# Engineering a helical minibinder against an acetyltransferase loop surface

The target was a GNAT family N-acetyltransferase from Minwuia, a member of a family that transfers acetyl groups from acetyl-CoA. The chosen site posed a mixed chemical problem. Arginines and acidic residues called for paired charges, leucine and proline offered small greasy surfaces, and a glycine-rich loop exposed backbone but few side chains. All structures and outcomes here were computed, not measured, so experiments might show different binding effects.

Target sequence: MAETAVVRVAEGPSEIAVAKRFFLDYAASLDVDLCYQGFDQEMARFPGEYRPPKGALLLAWKGDEPVGVVGLRPHASGAAEMKRLYLTDTARGTGLGRRLAAAVVERARDLGYPGVVLDTLTSMTAAQGIYRKMGFREYLPAADGGHPDLLYFRLGF

Starting binder (minibinder) sequence: SELSEEERELKRIRRVRYLRKFREFAIERVARILKEIESEEELEELRKELRPFIESALKQYGGGESEGLDVDEIVEEAKERVREEER

The starting binder presented two helices joined by a short loop. On helix 1, F25 lay against target H147 and P148, and I33 against E138, Y139 and L140. R29 hydrogen-bonded to the backbone of P148 and L150 and touched L151. R32 paired with E138 despite lying near the like-charged R132, while E36 paired with R132 and R137. On helix 2, E42 and E49 formed salt bridges with R137 and R154. L46, L50, P52 and F53 covered the L140–A142 stretch, F53 also reaching G145, whose backbone accepted S56 as a hydrogen-bonding partner.

## 1. R32→K + E36→A + I37→V + F53→M

Scored R32→K + E36→A + I37→V + F53→M. Predicted verdict: loss. The parent was retained. In it, R32 paired with target E138, E36 bridged R132 and R137, I37 in the loop made slight contact with R137, and F53 covered L140, P141 and G145. The mutant had no reliably predicted interface. Alanine carries no charge, so losing E36's salt bridges probably contributed, though the four substitutions were not separated.

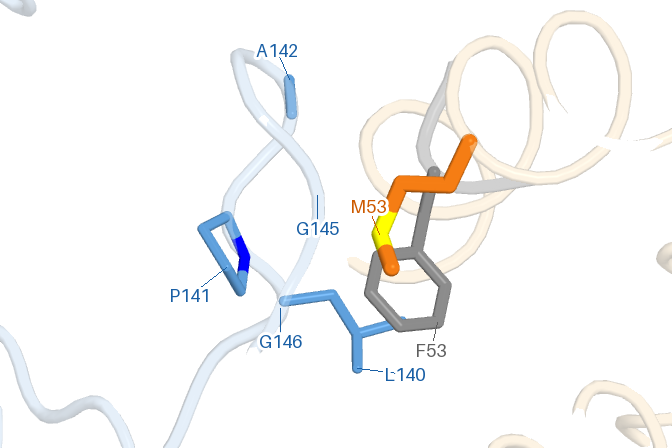
F53→M, with the old side chain in gray, the new one in orange and target residues L140, P141, A142, G145 and G146 in blue. Dashes in these pictures mark polar contacts in a single prediction; the text goes by what most predictions agree on, which may be fewer bonds.

## 2. R32→H + L50→Y + S56→E

According to the prediction, R32→H + L50→Y + S56→E made the binder worse at holding the target, and the parent stood. R32 had paired with target E138, L50 on helix 2 had rested on L140, and the S56 side chain had hydrogen-bonded to the G145 backbone. None of these contacts could be placed with confidence in the mutant. Glutamate is larger than serine and charged, which may have suited the glycine-rich loop poorly.

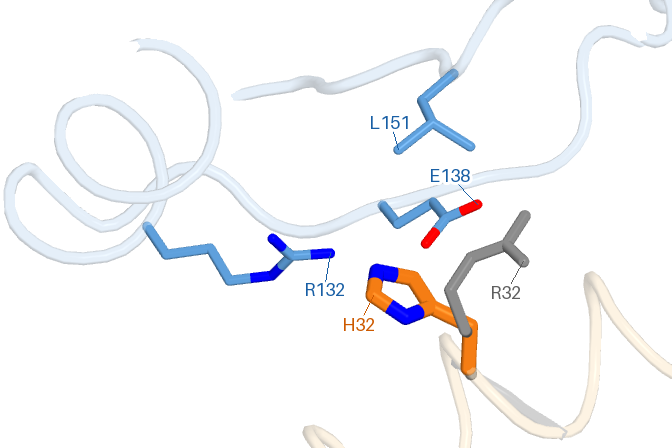
R32→H on helix 1, shown with target residues R132, E138 and L151.

## 3. I33→A + E45→S + P52→K

The predicted affinity conferred by I33→A + E45→S + P52→K trailed that of the parent, which was kept. I33 had covered target E138, Y139 and L140; E45 had only grazed R154; P52 had sat against A142. The model gave no trustworthy arrangement for their replacements. Alanine offers much less greasy surface than isoleucine, a likely but unisolated part of the loss.

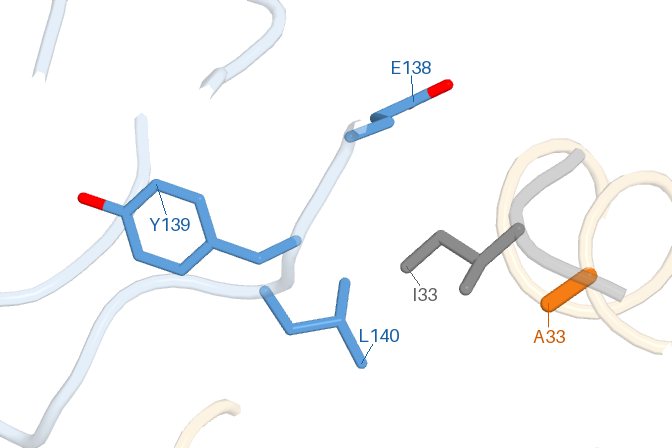
I33→A, shown with target residues E138, Y139 and L140.

## 4. F25→W + R29→L + E49→W

For the mutant F25→W + R29→L + E49→W, predicted target affinity was lower than the parent's, and nothing was carried forward. F25 had touched target H147 and P148, R29 had hydrogen-bonded to the backbone of P148 and L150, and E49 had paired with R154. The mutant's interface was not confidently resolved. Leucine cannot replace arginine's polar contacts, which may partly explain the result.

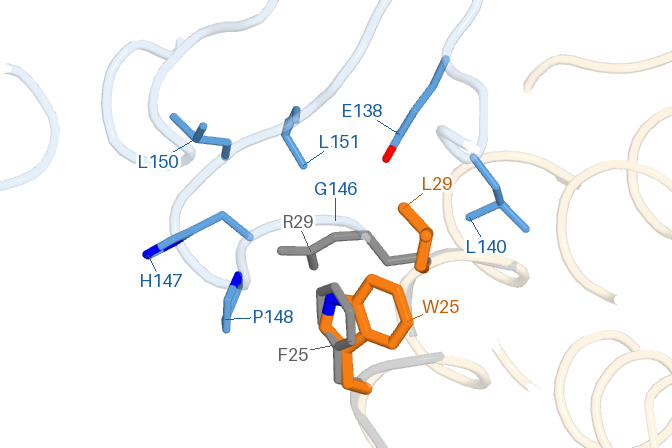
F25→W and R29→L, shown with target residues E138, L140, G146, H147, P148, L150 and L151.

## 5. F25→L + R29→Q + E42→Q

The binder was altered by F25→L + R29→Q + E42→Q, and its predicted grip on the target was loosened. The parent remained in place. The substitutions affected F25's contact with target H147 and P148, R29's backbone hydrogen bonds to P148 and L150, and E42's salt bridge with R137. No dependable contacts emerged afterwards. Both glutamines are neutral, so the missing charge at E42 probably cost the pairing with R137.

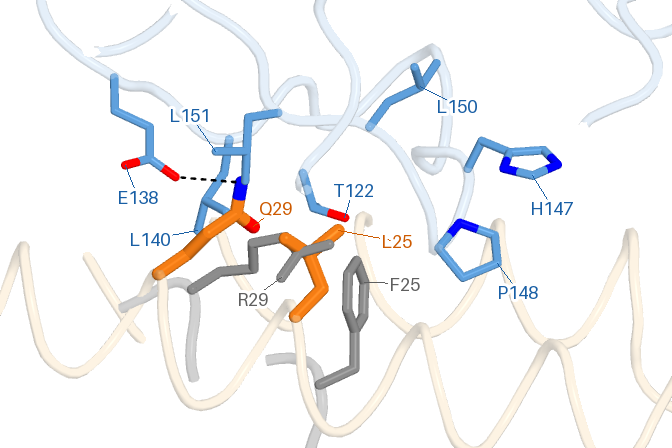
F25→L and R29→Q, shown with target residues T122, E138, L140, H147, P148, L150 and L151.

## 6. R29→W + R32→N + I37→D + E42→Y

Scored R29→W + R32→N + I37→D + E42→Y. Predicted verdict: loss, with the parent unchanged. R29 had contacted target P148, L150 and L151; R32 and E42 had paired with E138 and R137; and loop residue I37 had lightly touched R137. The mutant's binding arrangement was uncertain. Neither asparagine nor tyrosine carries the charge it replaced, so two salt bridges were probably forfeited together.

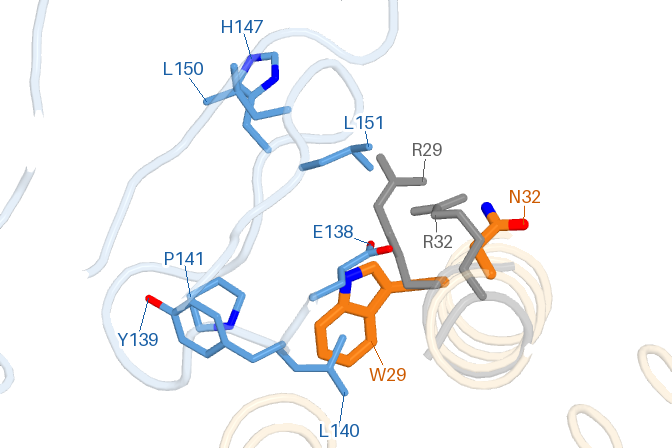
R29→W and R32→N, shown with target residues E138, Y139, L140, P141, H147, L150 and L151.

## 7. R29→L + E45→R + E49→F

According to the prediction, R29→L + E45→R + E49→F left the binder worse at holding the target; the parent was retained. R29 had made hydrogen bonds to the target backbone at P148 and L150, while E45 lay marginally against R154 and E49 formed a salt bridge with it. No interface was predicted with confidence. Arginine at 45 placed like charge near R154, a plausible source of repulsion.

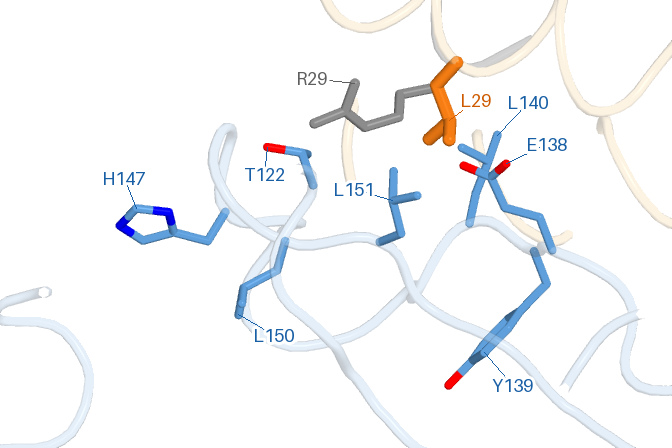
R29→L, shown with target residues T122, E138, Y139, L140, H147, L150 and L151.

## 8. I33→K + P52→T + F53→A

The predicted affinity conferred by I33→K + P52→T + F53→A trailed that of the parent, which stayed in use. I33 had covered target E138, Y139 and L140, P52 had met A142, and F53 had spanned L140, P141 and G145. The new contacts remained unresolved. Alanine at 53 is far smaller than phenylalanine, so lost surface probably mattered.

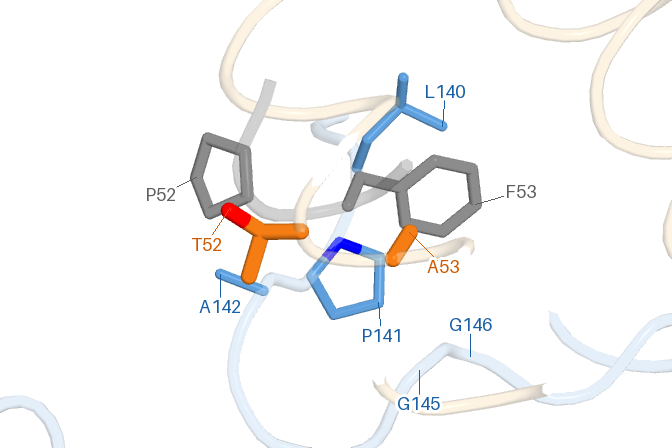
P52→T and F53→A, shown with target residues L140, P141, A142, G145 and G146.

## 9. F25→A + E28→K + I33→A + E38→K

For the mutant F25→A + E28→K + I33→A + E38→K, predicted target affinity was lower than the parent's, and all four substitutions were dropped. F25 had contacted target H147 and P148, and I33 had contacted E138, Y139 and L140. E28 had no steady contact, and E38 in the loop only brushed R137. The mutant lacked a credible predicted pose. Two alanines removed greasy surface at once, a probable contributor.

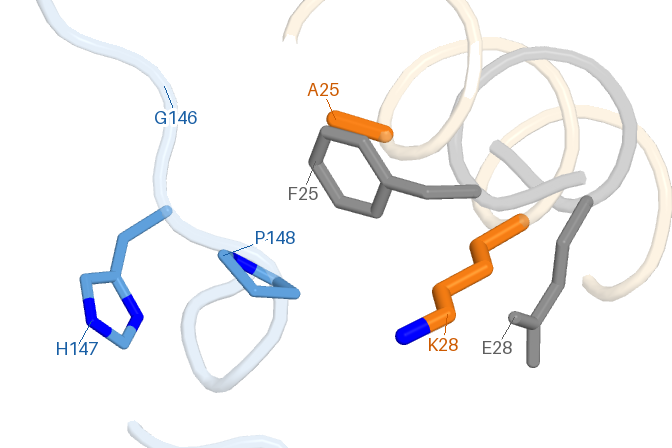
F25→A and E28→K, shown with target residues G146, H147 and P148.

## 10. E38→K + E55→D + L58→I

The binder was altered by E38→K + E55→D + L58→I, and its predicted grip on the target was kept as it was. The parent was not replaced. Position 38 made only slight contact with target R137 before and after, while positions 55 and 58 on helix 2 had no steady target contact in either form. Substitutions so peripheral to the interface would be expected to change little.

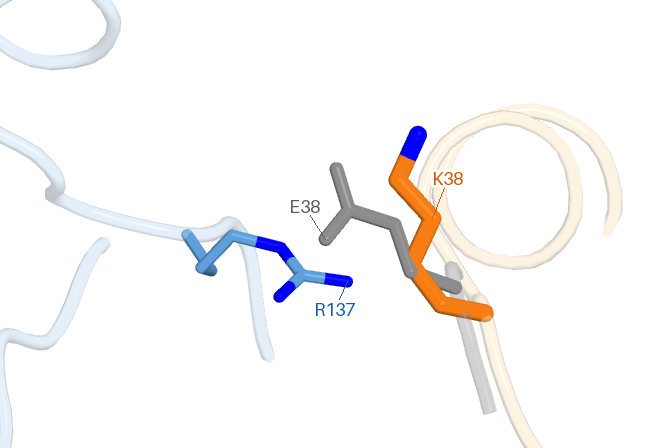
E38→K in the loop, shown with target residue R137.

## 11. R32→L + E42→K + E49→Q

Scored R32→L + E42→K + E49→Q. Predicted verdict: loss, and the parent was kept. These positions had supplied salt bridges to target E138, R137 and R154, respectively. No convincing set of contacts replaced them. Lysine at 42 reversed the charge facing R137, so repulsion may have added to the lost pairings, though the substitutions were tested only together.

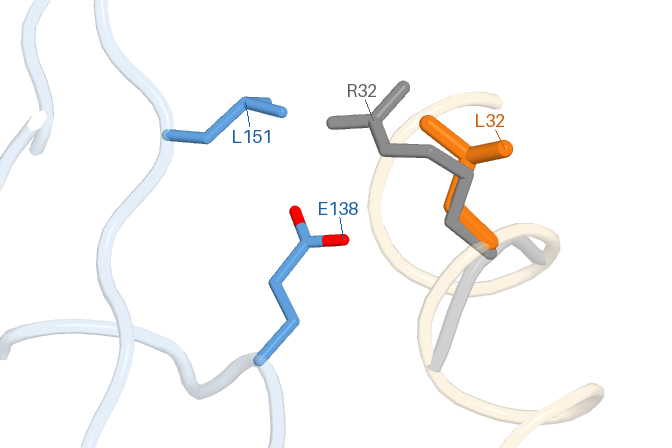
R32→L, shown with target residues E138 and L151.

## 12. F25→N + I33→H + I37→D

According to the prediction, F25→N + I33→H + I37→D made the binder worse at holding the target, so the parent remained. F25 had lain against target H147 and P148, I33 against E138, Y139 and L140, and I37 had slightly touched R137. The mutant's contacts were not confidently defined. More polar side chains at 25 and 33 probably suited these partly greasy surfaces less well.

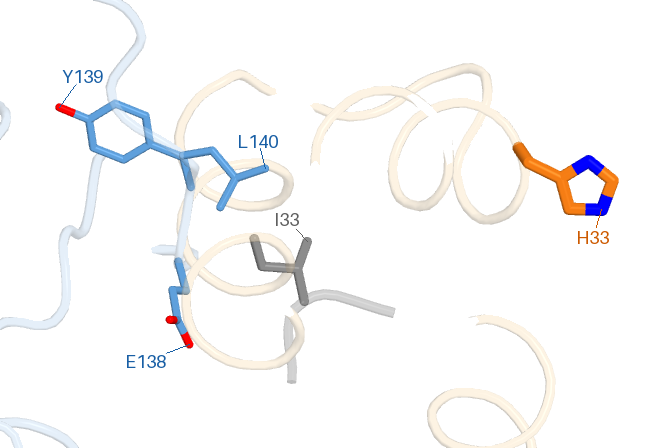
I33→H, shown with target residues E138, Y139 and L140.

## 13. R17→E + K21→R + A57→S

The predicted affinity conferred by R17→E + K21→R + A57→S far exceeded that of the parent, and all three substitutions were carried forward. Positions 17 and 21 on helix 1 had no steady target contact before or after. On helix 2, S57 newly touched target G145 and hydrogen-bonded to the G146 backbone. F53 and Y61 also gained contact with G146, while S56 exchanged its hydrogen bond to the G145 backbone for one to A143. Serine's small polar side chain probably suited this loop, but its separate effect was not tested.

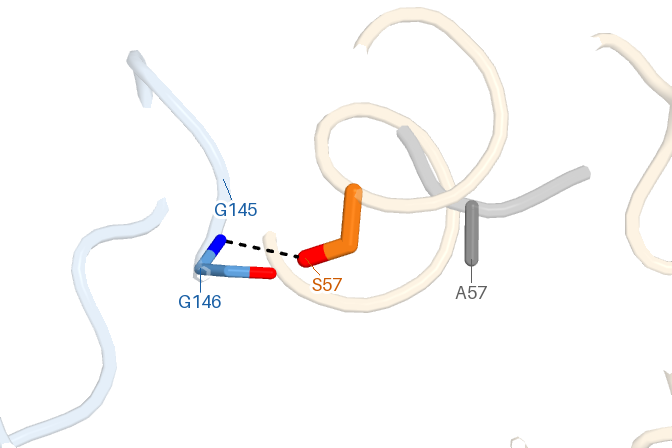
A57→S, shown with target residues G145 and G146.

## 14. E28→P + P52→G + Q60→K

For the mutant E28→P + P52→G + Q60→K, predicted target affinity was higher than the parent's, and the three substitutions joined the design. Position 28 still had no steady contact, G52 retained only a slight touch on target A142, and K60, like Q60, just reached D144. S56 gained contact with D144 and a hydrogen bond to the G145 backbone. Against this, F25 lost H147, R32 lost its packing against E138, and E36 lost its salt bridge with R132. The contacts did not clearly explain the gain.

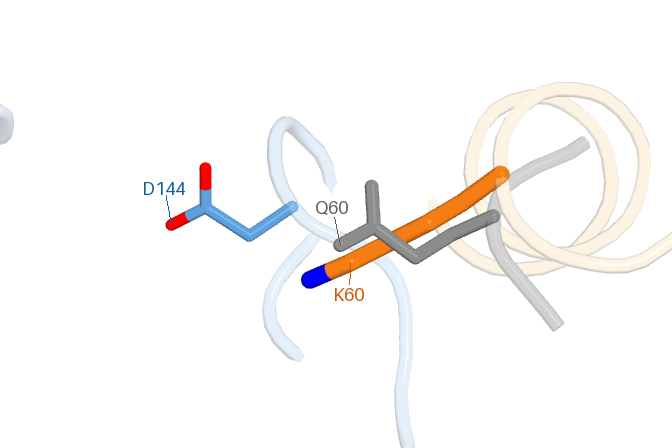
Q60→K on helix 2, shown with target residue D144.

## 15. Y18→F + F25→A + I33→L + F53→Y

The binder was altered by Y18→F + F25→A + I33→L + F53→Y, and its predicted grip on the target was tightened; all four substitutions were carried forward. F18 kept contact with target P148 but lost Y18's contacts with G146 and H147. A25 still touched P148, L33 kept L140 alone, and Y53 held L140, P141 and G146. Elsewhere, R21 gained a salt bridge with D149, R29 reached P148 and Y61 reached H147, whereas E42 lost its salt bridge with R137 and E36 its backbone hydrogen bond there. The new charge pairing may have helped, but the contacts were mixed and no single substitution could be credited.

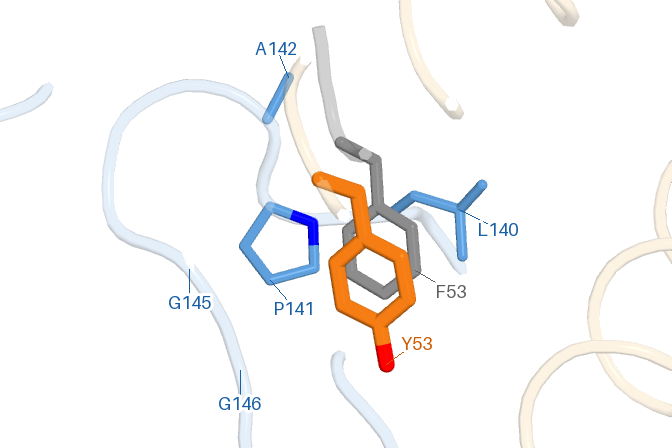
F53→Y, shown with target residues L140, P141, A142, G145 and G146.

## The final design and what the site favors

This last mutant was the overall best, predicted to bind far better than the starting binder.

Final binder sequence: SELSEEERELKRIRRVEFLRRFREAAIPRVARLLKEIESEEELEELRKELRGYIESSLKKYGGGESEGLDVDEIVEEAKERVREEER

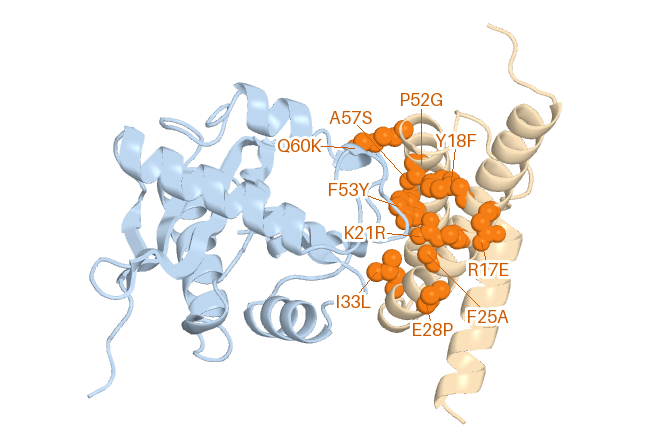
The whole final complex, with the target in pale blue, the binder in pale orange and side chains that differ from the start as orange spheres.

The predictions favor a helix 1 that keeps arginine at 29, where it meets the backbone of target P148 and L150, and at 32, where it pairs with E138. Every replacement tried at either position accompanied a loss, though never alone. Glutamate at 36 suits R137, and arginine at 21 can pair with D149. Position 33 favors a greasy side chain of useful size against L140: leucine was accepted, while alanine, lysine and histidine appeared only in losing mutants. Position 25 is less clear, since alanine occurred in both a losing and a winning combination.

On helix 2, an aromatic residue at 53 suits L140, P141 and G146, whereas methionine and alanine accompanied losses. Leucine at 50 also covers L140. Small polar serines at 56 and 57 suit the exposed loop backbone, and Y61 adds contact with G146 and H147. Position 52 tolerated glycine, but lysine and threonine fared poorly in combination. Acidic residues at 42 and 49 are prudent to retain, although their salt bridges were absent from the final interface. What to avoid, on these predictions, is stripping charge from the arginine and glutamate pairs, shrinking the greasy contacts at 33 and 53, or placing a bulky charge at 56. Because most substitutions were tested in groups, these remain tendencies rather than isolated effects.